Mutating an antibody Fv against a viral tail protein

The starting design was an antibody Fv that sat against several loops and the adjoining strands of its target, a tail protein from a viral metagenome. All structures and binding changes described here were computed, and none was checked by experiment.

Target sequence: MRAQITHRMEKVGPETVAILDDVTSGTFTFRKSGWLRAIEWESSNYASAATFTIAIADADGFTLYTSGALAHDSSGYIADVNRIIVDEEHTVTVTTGDPGVGGASINVTLLMER

Starting design: VH: EVQLQESGPSLVKPSQTLSLTCSVTGDRFSSNAWSWIRKFPGNKLEYMGYIDYAGEPYYHPSLKSRISITRDTSKNQHYLQLSSVTTEDTATYYCANTPGDYWGEGTLVTVSA VL: DIVLTQSPATLSVTPGDSVSLSCRASQSVGTKLHWYQQKSHESPRLLIKYATTLQSGIPSRFSGSGSGTDFTLSINSVETEDFGMYFCQQSKSKQPTFGGGTKLEIK

Backbone model:
Amino acid sequence: MRAQITHRMEKVGPETVAILDDVTSGTFTFRKSGWLRAIEWESSNYASAATFTIAIADADGFTLYTSGALAHDSSGYIADVNRIIVDEEHTVTVTTGDPGVGGASINVTLLMER
Amino acid sequence: EVQLQESGPSLVKPSQTLSLTCSVTGDRFSSNAWSWIRKFPGNKLEYMGYIDYAGEPYYHPSLKSRISITRDTSKNQHYLQLSSVTTEDTATYYCANTPGDYWGEGTLVTVSA
Amino acid sequence: DIVLTQSPATLSVTPGDSVSLSCRASQSVGTKLHWYQQKSHESPRLLIKYATTLQSGIPSRFSGSGSGTDFTLSINSVETEDFGMYFCQQSKSKQPTFGGGTKLEIK
Repeated sequence: MRAQITHRMEKVGPETVAILDDVTSGTFTFRKSGWLRAIEWESSNYASAATFTIAIADADGFTLYTSGALAHDSSGYIADVNRIIVDEEHTVTVTTGDPGVGGASINVTLLMER
Repeated sequence: EVQLQESGPSLVKPSQTLSLTCSVTGDRFSSNAWSWIRKFPGNKLEYMGYIDYAGEPYYHPSLKSRISITRDTSKNQHYLQLSSVTTEDTATYYCANTPGDYWGEGTLVTVSA
Repeated sequence: DIVLTQSPATLSVTPGDSVSLSCRASQSVGTKLHWYQQKSHESPRLLIKYATTLQSGIPSRFSGSGSGTDFTLSINSVETEDFGMYFCQQSKSKQPTFGGGTKLEIK
């Protein structure tokens, strides 16, 4: 007799968000149901050196999660996000403000438990 | 730590194309947007142009007809091409990241018959 | 393009003097004005970003002020290592430009 395979962690991404000079944010979308447990992120060294945020909204535009201020030119792991993600399109928004000459590049990976 | 190094010929003849390579090594959080700057005899700096994170180049208007800035992200390299050079293009050429906190050592290029 | 005019072109001082270097823009750049130092046989070194933000590793005797069209780099009590060229650079436009430079030299 075999035990059933239980839930497992899956990654959405990494997705690269490019935010051009004179632009304040960038987005990507995903559709994967389950528990969002954590977010991995990496940021380029962008000229303004401003902090940035990562936010996630459902298909109706309701914000499920917003990060605190994250440092440019760094990487990090946000633990214990713990949001239920239903089977619909979600939008991830990265907001740097104007990153300055050359723009910014932010990599985002979502760690999902299904 | 990010390190930038320019490479290419030190002597170019008038009317030829100057081609330089900037090689980037070091930390993965280094800038992925690149600038080319040159210093003329007499200590004058010119911002020649840059290539942004999306791969779009931006050029000084006086150079726009003869400059090309490109990149190869698989090699961590960025390139400058300047066509139809004259003796007035004699300068030390620098690559830098667009925030300006990392610079190569510079390479002197002399344009002479 | 945005023209940056630096004055004076040359500033001769004795170590210990305090000095101010001027950069004037042909049109407003807001706070998108940066200061570089370049010593003989070295690459440019970023001192100040966005008019006032002192960069890591730069001595506190350096400071910047201004916005719009008029900007100042100040050096309190010049040291012998400070002699060299100083450039302002704007990043307001997608065509960044440098000023003509100020040479800081020993009197």

Residues are numbered sequentially along each chain. Target V101 and G102 lay between the antibody chains, surrounded by heavy-chain A33, Y50, D52, Y53 and T98 and light-chain S91 and P96. The target loop from N45 to S48 met heavy-chain P99 and D101 and light-chain K49 and Y50. Salt bridges joined heavy-chain R28 to target E42, and light-chain K32 to target D22 and D98. This design was the first reference, meaning the best design so far, on which each mutant was built and against which it was judged.

Introduced into this binder, heavy-chain Y102R was a predicted improvement for binding. The CDR-H3 tyrosine had only grazed target N45, and the arginine held no lasting contact. Elsewhere, heavy-chain F29 reached target S43, heavy-chain A54 reached target L20, and light-chain K94 formed a salt bridge with target D22. The benefit may therefore have been indirect. This mutant became the reference.

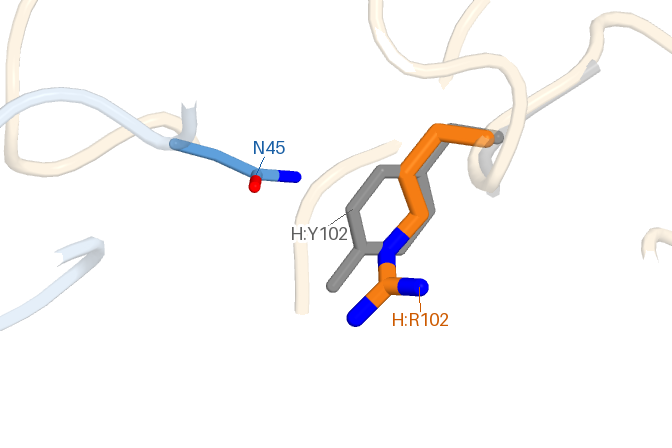
Heavy-chain Y102R beside target N45, with the old side chain gray, the new one orange and the target blue. In every panel, a dashed line is a polar contact in that particular model; a bond that most other predictions lack is treated as absent in the text.

With heavy-chain P99F/D101L, the binder was predicted to grip the target far worse. In CDR-H3, the proline had rested against target N45, Y46 and A47, and the aspartate had hydrogen-bonded to N45. The mutant could not be placed reliably. Added bulk and the loss of a polar partner were both plausible causes, and the pair was discarded.

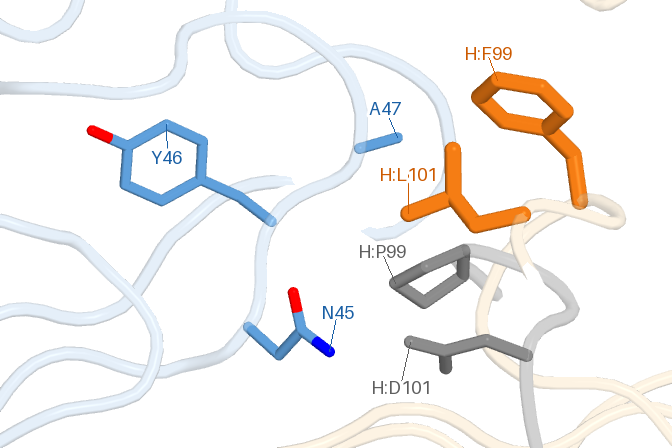
Heavy-chain P99F/D101L with target N45, Y46 and A47.

Given heavy-chain Y53L, binding was expected to diminish. In CDR-H2, leucine kept the backbone hydrogen bond to target G102 and still lay along G102 to S105, but lost the tyrosine's packing and hydrogen bond with target S44. The shorter side chain apparently could not span both stretches of the target, so tyrosine stayed.

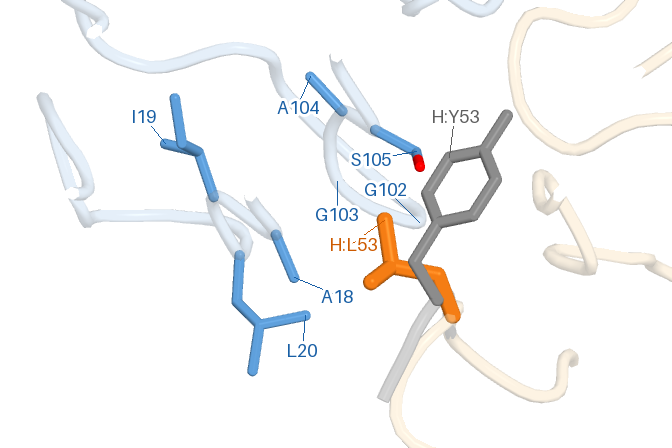
Heavy-chain Y53L with target A18 to L20 and G102 to S105.

Between the reference and the light-chain S91T/K94G mutant, neither was clearly the better predicted binder. In CDR-L3, threonine pressed against target V101, which serine had only brushed, while glycine gave up salt bridges to target D21 and D22. Heavy-chain contacts shifted too: R28 gained a salt bridge to target D73, and F29 left target E42 and S43. Gains and losses may have cancelled, and neither mutation was kept.

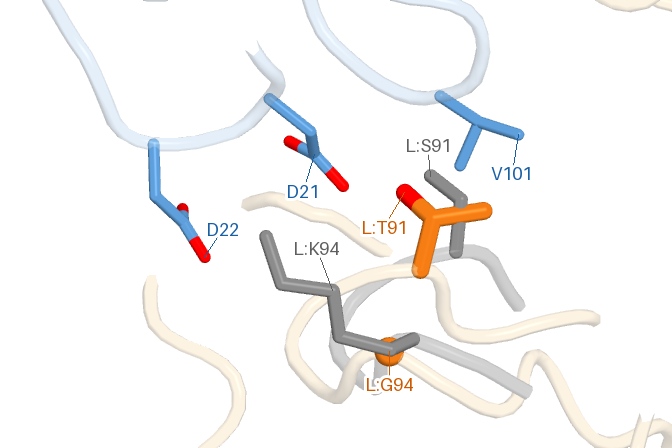
Light-chain S91T/K94G with target D21, D22 and V101.

Once heavy-chain P99A was introduced, the modelled interaction strengthened. Alanine still touched target N45 and A47, though not Y46, and heavy-chain F29 traded target S43 for S105. These contacts did not obviously explain the gain. A small residue free of proline's backbone constraint may have let CDR-H3 settle better, consistent with the poor result of the pair that put phenylalanine here. P99A joined the reference.

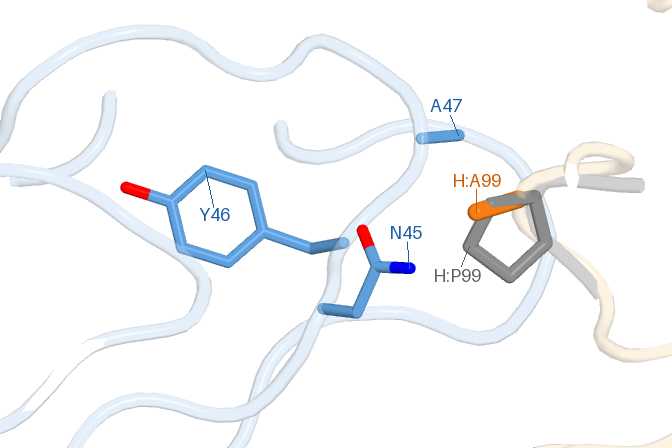
Heavy-chain P99A with target N45, Y46 and A47.

Heavy-chain S31N/A54S was computed to be a neutral change for binding. Neither residue at position 31 in CDR-H1 engaged the target consistently, and serine at position 54 in CDR-H2 met target L20 as the similarly small alanine had. Heavy-chain F29 lost contact with target S105 and N107. The reference was unchanged.

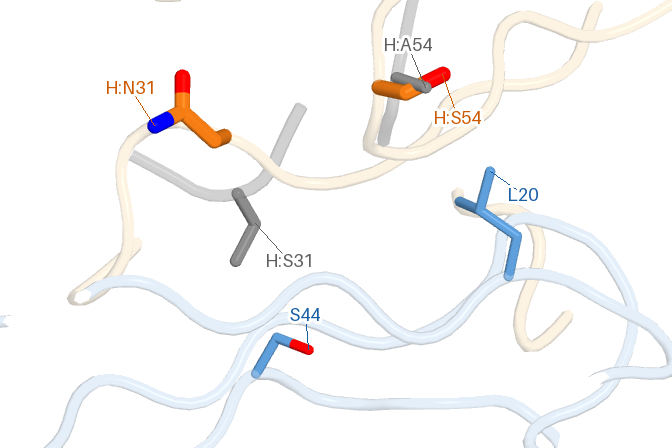
Heavy-chain S31N/A54S with target L20 and S44.

With heavy-chain S31N/W34L, the binder gripped the target better in the prediction. The asparagine just reached target S105, while position 34 made no stable contact before or after. Heavy-chain R28 and F29 gained packing against target E42 and S43, respectively, and heavy-chain Y53 lost its packing against target G102. CDR-H1 may have been reseated, but W34L was never tried alone, so the credit belonged to the pair. Both were carried forward.

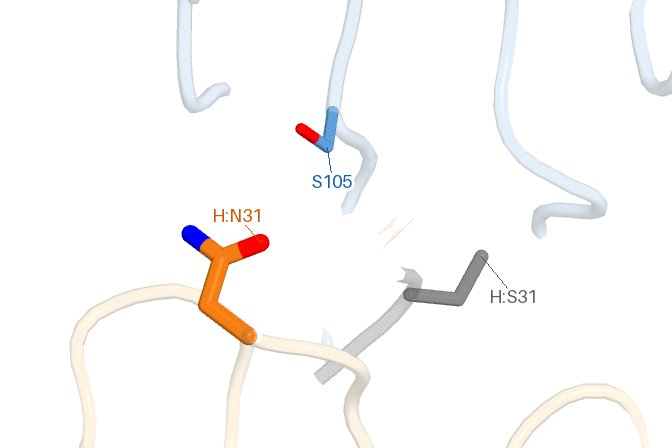
Heavy-chain S31N near target S105, with the old binder laid onto the new pose.

Given heavy-chain Y53H, weaker binding was expected. Histidine preserved the backbone bond to target G102 and the packing along G103 to S105, and it hydrogen-bonded to target S44 instead of lying against it. Light-chain K94 also lost its salt bridge to target D21. Together with the leucine result, this suggested that tyrosine's large ring mattered more than a hydrogen bond to S44. Tyrosine was retained.

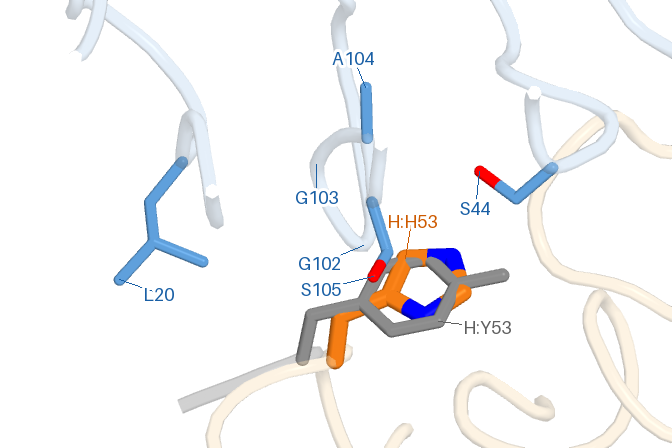
Heavy-chain Y53H with target L20, S44 and G102 to S105.

Of the reference and the light-chain Y50F mutant, the better predicted binder was the reference. The CDR-L2 tyrosine had leaned on target S48, and phenylalanine touched both A47 and S48, so the contacts did not account for the decline. The hydroxyl may have suited these partly polar surroundings. The mutation was dropped.

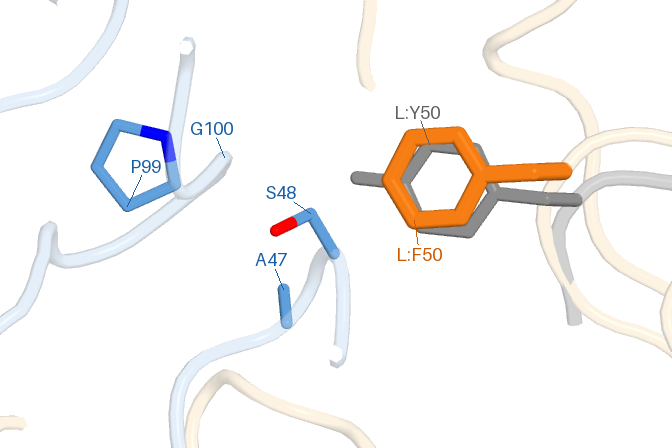
Light-chain Y50F with target A47, S48, P99 and G100.

Once heavy-chain D101S was introduced, the computed interaction weakened. Serine still hydrogen-bonded to target N45, and heavy-chain Y53 regained packing against target G102, so no missing contact explained the result. A charged carboxylate may have been a better partner for the asparagine than a short, neutral hydroxyl. Aspartate stayed.

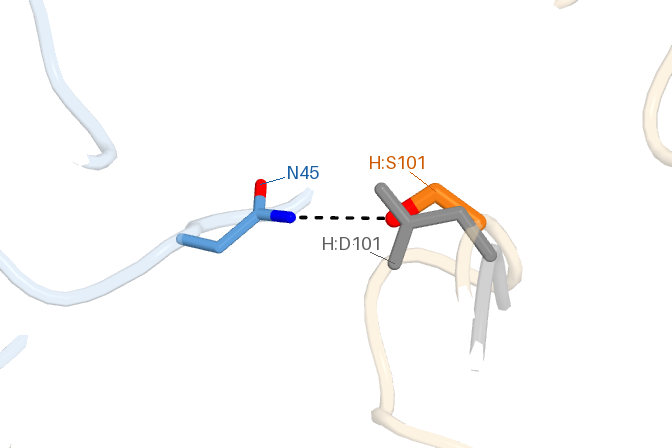
Heavy-chain D101S with target N45.

Introduced together, heavy-chain R28H/T98F was a large predicted setback for binding. In CDR-H1, histidine replaced the salt bridge and packing at target E42 with a hydrogen bond. In CDR-H3, phenylalanine remained against target V101 and G102 but, having no hydroxyl, lost threonine's bond to the V101 backbone. Heavy-chain A33 also parted from target G102. Either mutation could have done the damage, and both were rejected.

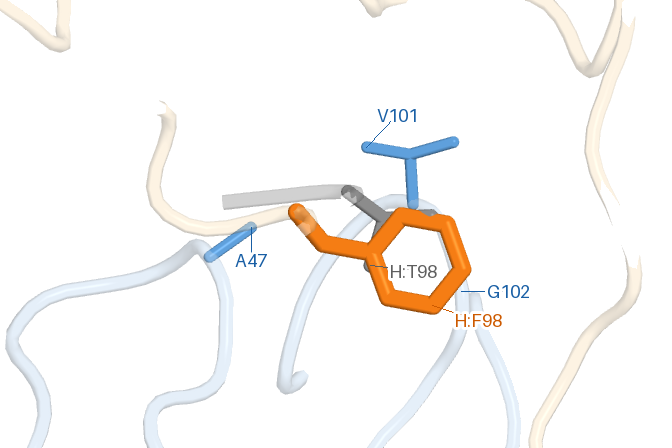
Heavy-chain T98F with target A47, V101 and G102.

With heavy-chain T98R alone, the predicted grip was far worse. Threonine had fitted against target V101 and G102 while bonding to the backbone, whereas the arginine mutant had no trustworthy placement from which to read contacts. A long, charged side chain probably could not be accommodated so close to this loop. The reference stood.

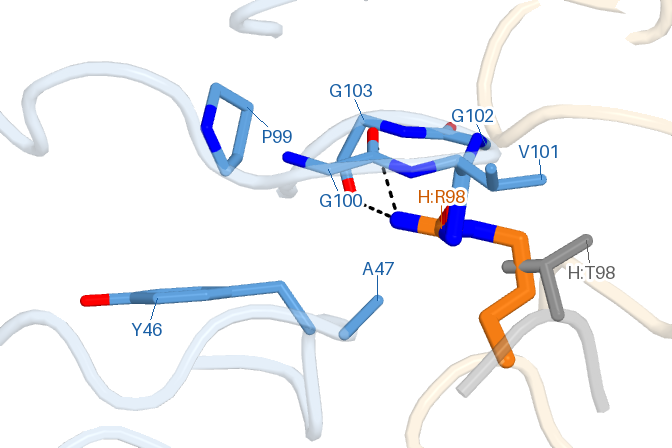
Heavy-chain T98R with target Y46, A47 and P99 to G103.

Given heavy-chain A33I/Y50N, binding was expected to fall sharply. Isoleucine touched target G102 as alanine had, but asparagine scarcely reached V101 and G102, which the tyrosine ring had covered. Heavy-chain T98 lost packing against target G102, and heavy-chain R28 against target E42, although light-chain P96 gained contact with target V101. Removing the aromatic wall, crowding the glycine, or both may have spoiled the pocket. Neither mutation was kept.

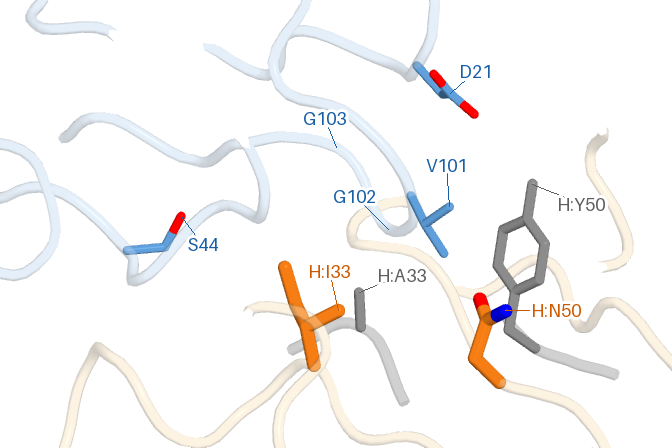
Heavy-chain A33I/Y50N with target D21, S44 and V101 to G103.

Between the reference and the heavy-chain A54L/D101H mutant, the prediction favored the reference. Leucine extended from target L20 to A18, but histidine lost the hydrogen bond to target N45 and only skimmed it. The earlier serine result made the loss of aspartate a likely cause, though the leucine's own effect remained unknown. The pair was set aside.

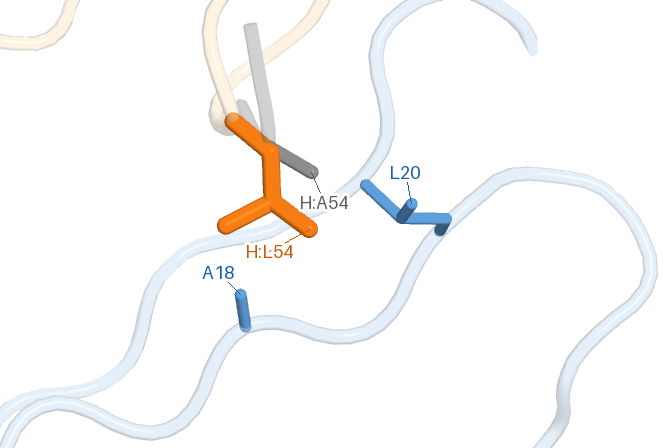
Heavy-chain A54L with target A18 and L20.

Once heavy-chain T98Q was introduced, the modelled interaction weakened greatly. Glutamine stayed against target V101 and G102 but, although polar, did not reproduce the bond to the V101 backbone, and heavy-chain A54 lost target L20. Every replacement tried here was larger than threonine, suggesting that the site needed a hydrogen-bonding group on a short side chain. Threonine was kept.

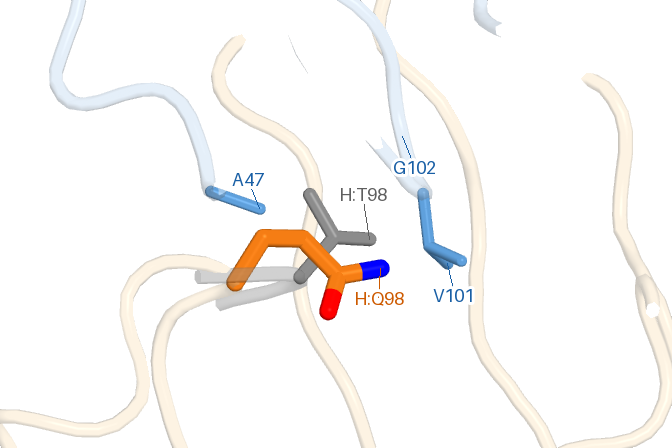
Heavy-chain T98Q with target A47, V101 and G102.

The best design overall carried heavy-chain S31N/W34L/P99A/Y102R. It was predicted to bind far better than the starting design, with a confidently modelled interface.

Final design: VH: EVQLQESGPSLVKPSQTLSLTCSVTGDRFSNNALSWIRKFPGNKLEYMGYIDYAGEPYYHPSLKSRISITRDTSKNQHYLQLSSVTTEDTATYYCANTAGDRWGEGTLVTVSA VL: DIVLTQSPATLSVTPGDSVSLSCRASQSVGTKLHWYQQKSHESPRLLIKYATTLQSGIPSRFSGSGSGTDFTLSINSVETEDFGMYFCQQSKSKQPTFGGGTKLEIK

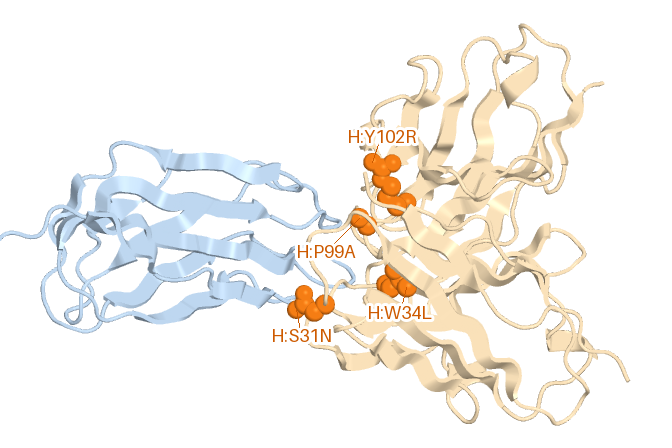
The final complex, with the target pale blue, the binder pale orange and the side chains that differ from the start as orange spheres.

The predictions favored a binder that closely enclosed target V101 and G102, with a compact, hydrogen-bonding threonine at heavy-chain 98 and a large tyrosine ring at heavy-chain 53. Small A33 and aromatic Y50 on the same chain were supported only as a pair. Along target N45 to S48, the preferred partners were a small alanine at heavy-chain 99, aspartate at heavy-chain 101 and tyrosine at light-chain 50. At the rim, heavy-chain R28 and light-chain K32 and K94 paired with target acids, although K94 could be lost alongside S91T at no clear cost. The predicted gains came from changes in and beside CDR-H1 and CDR-H3 that left the central residues intact. The changes to avoid were bulk at heavy-chain 98 and probably 99, smaller substitutes for the interface tyrosines, and removal of the carboxylate facing target N45.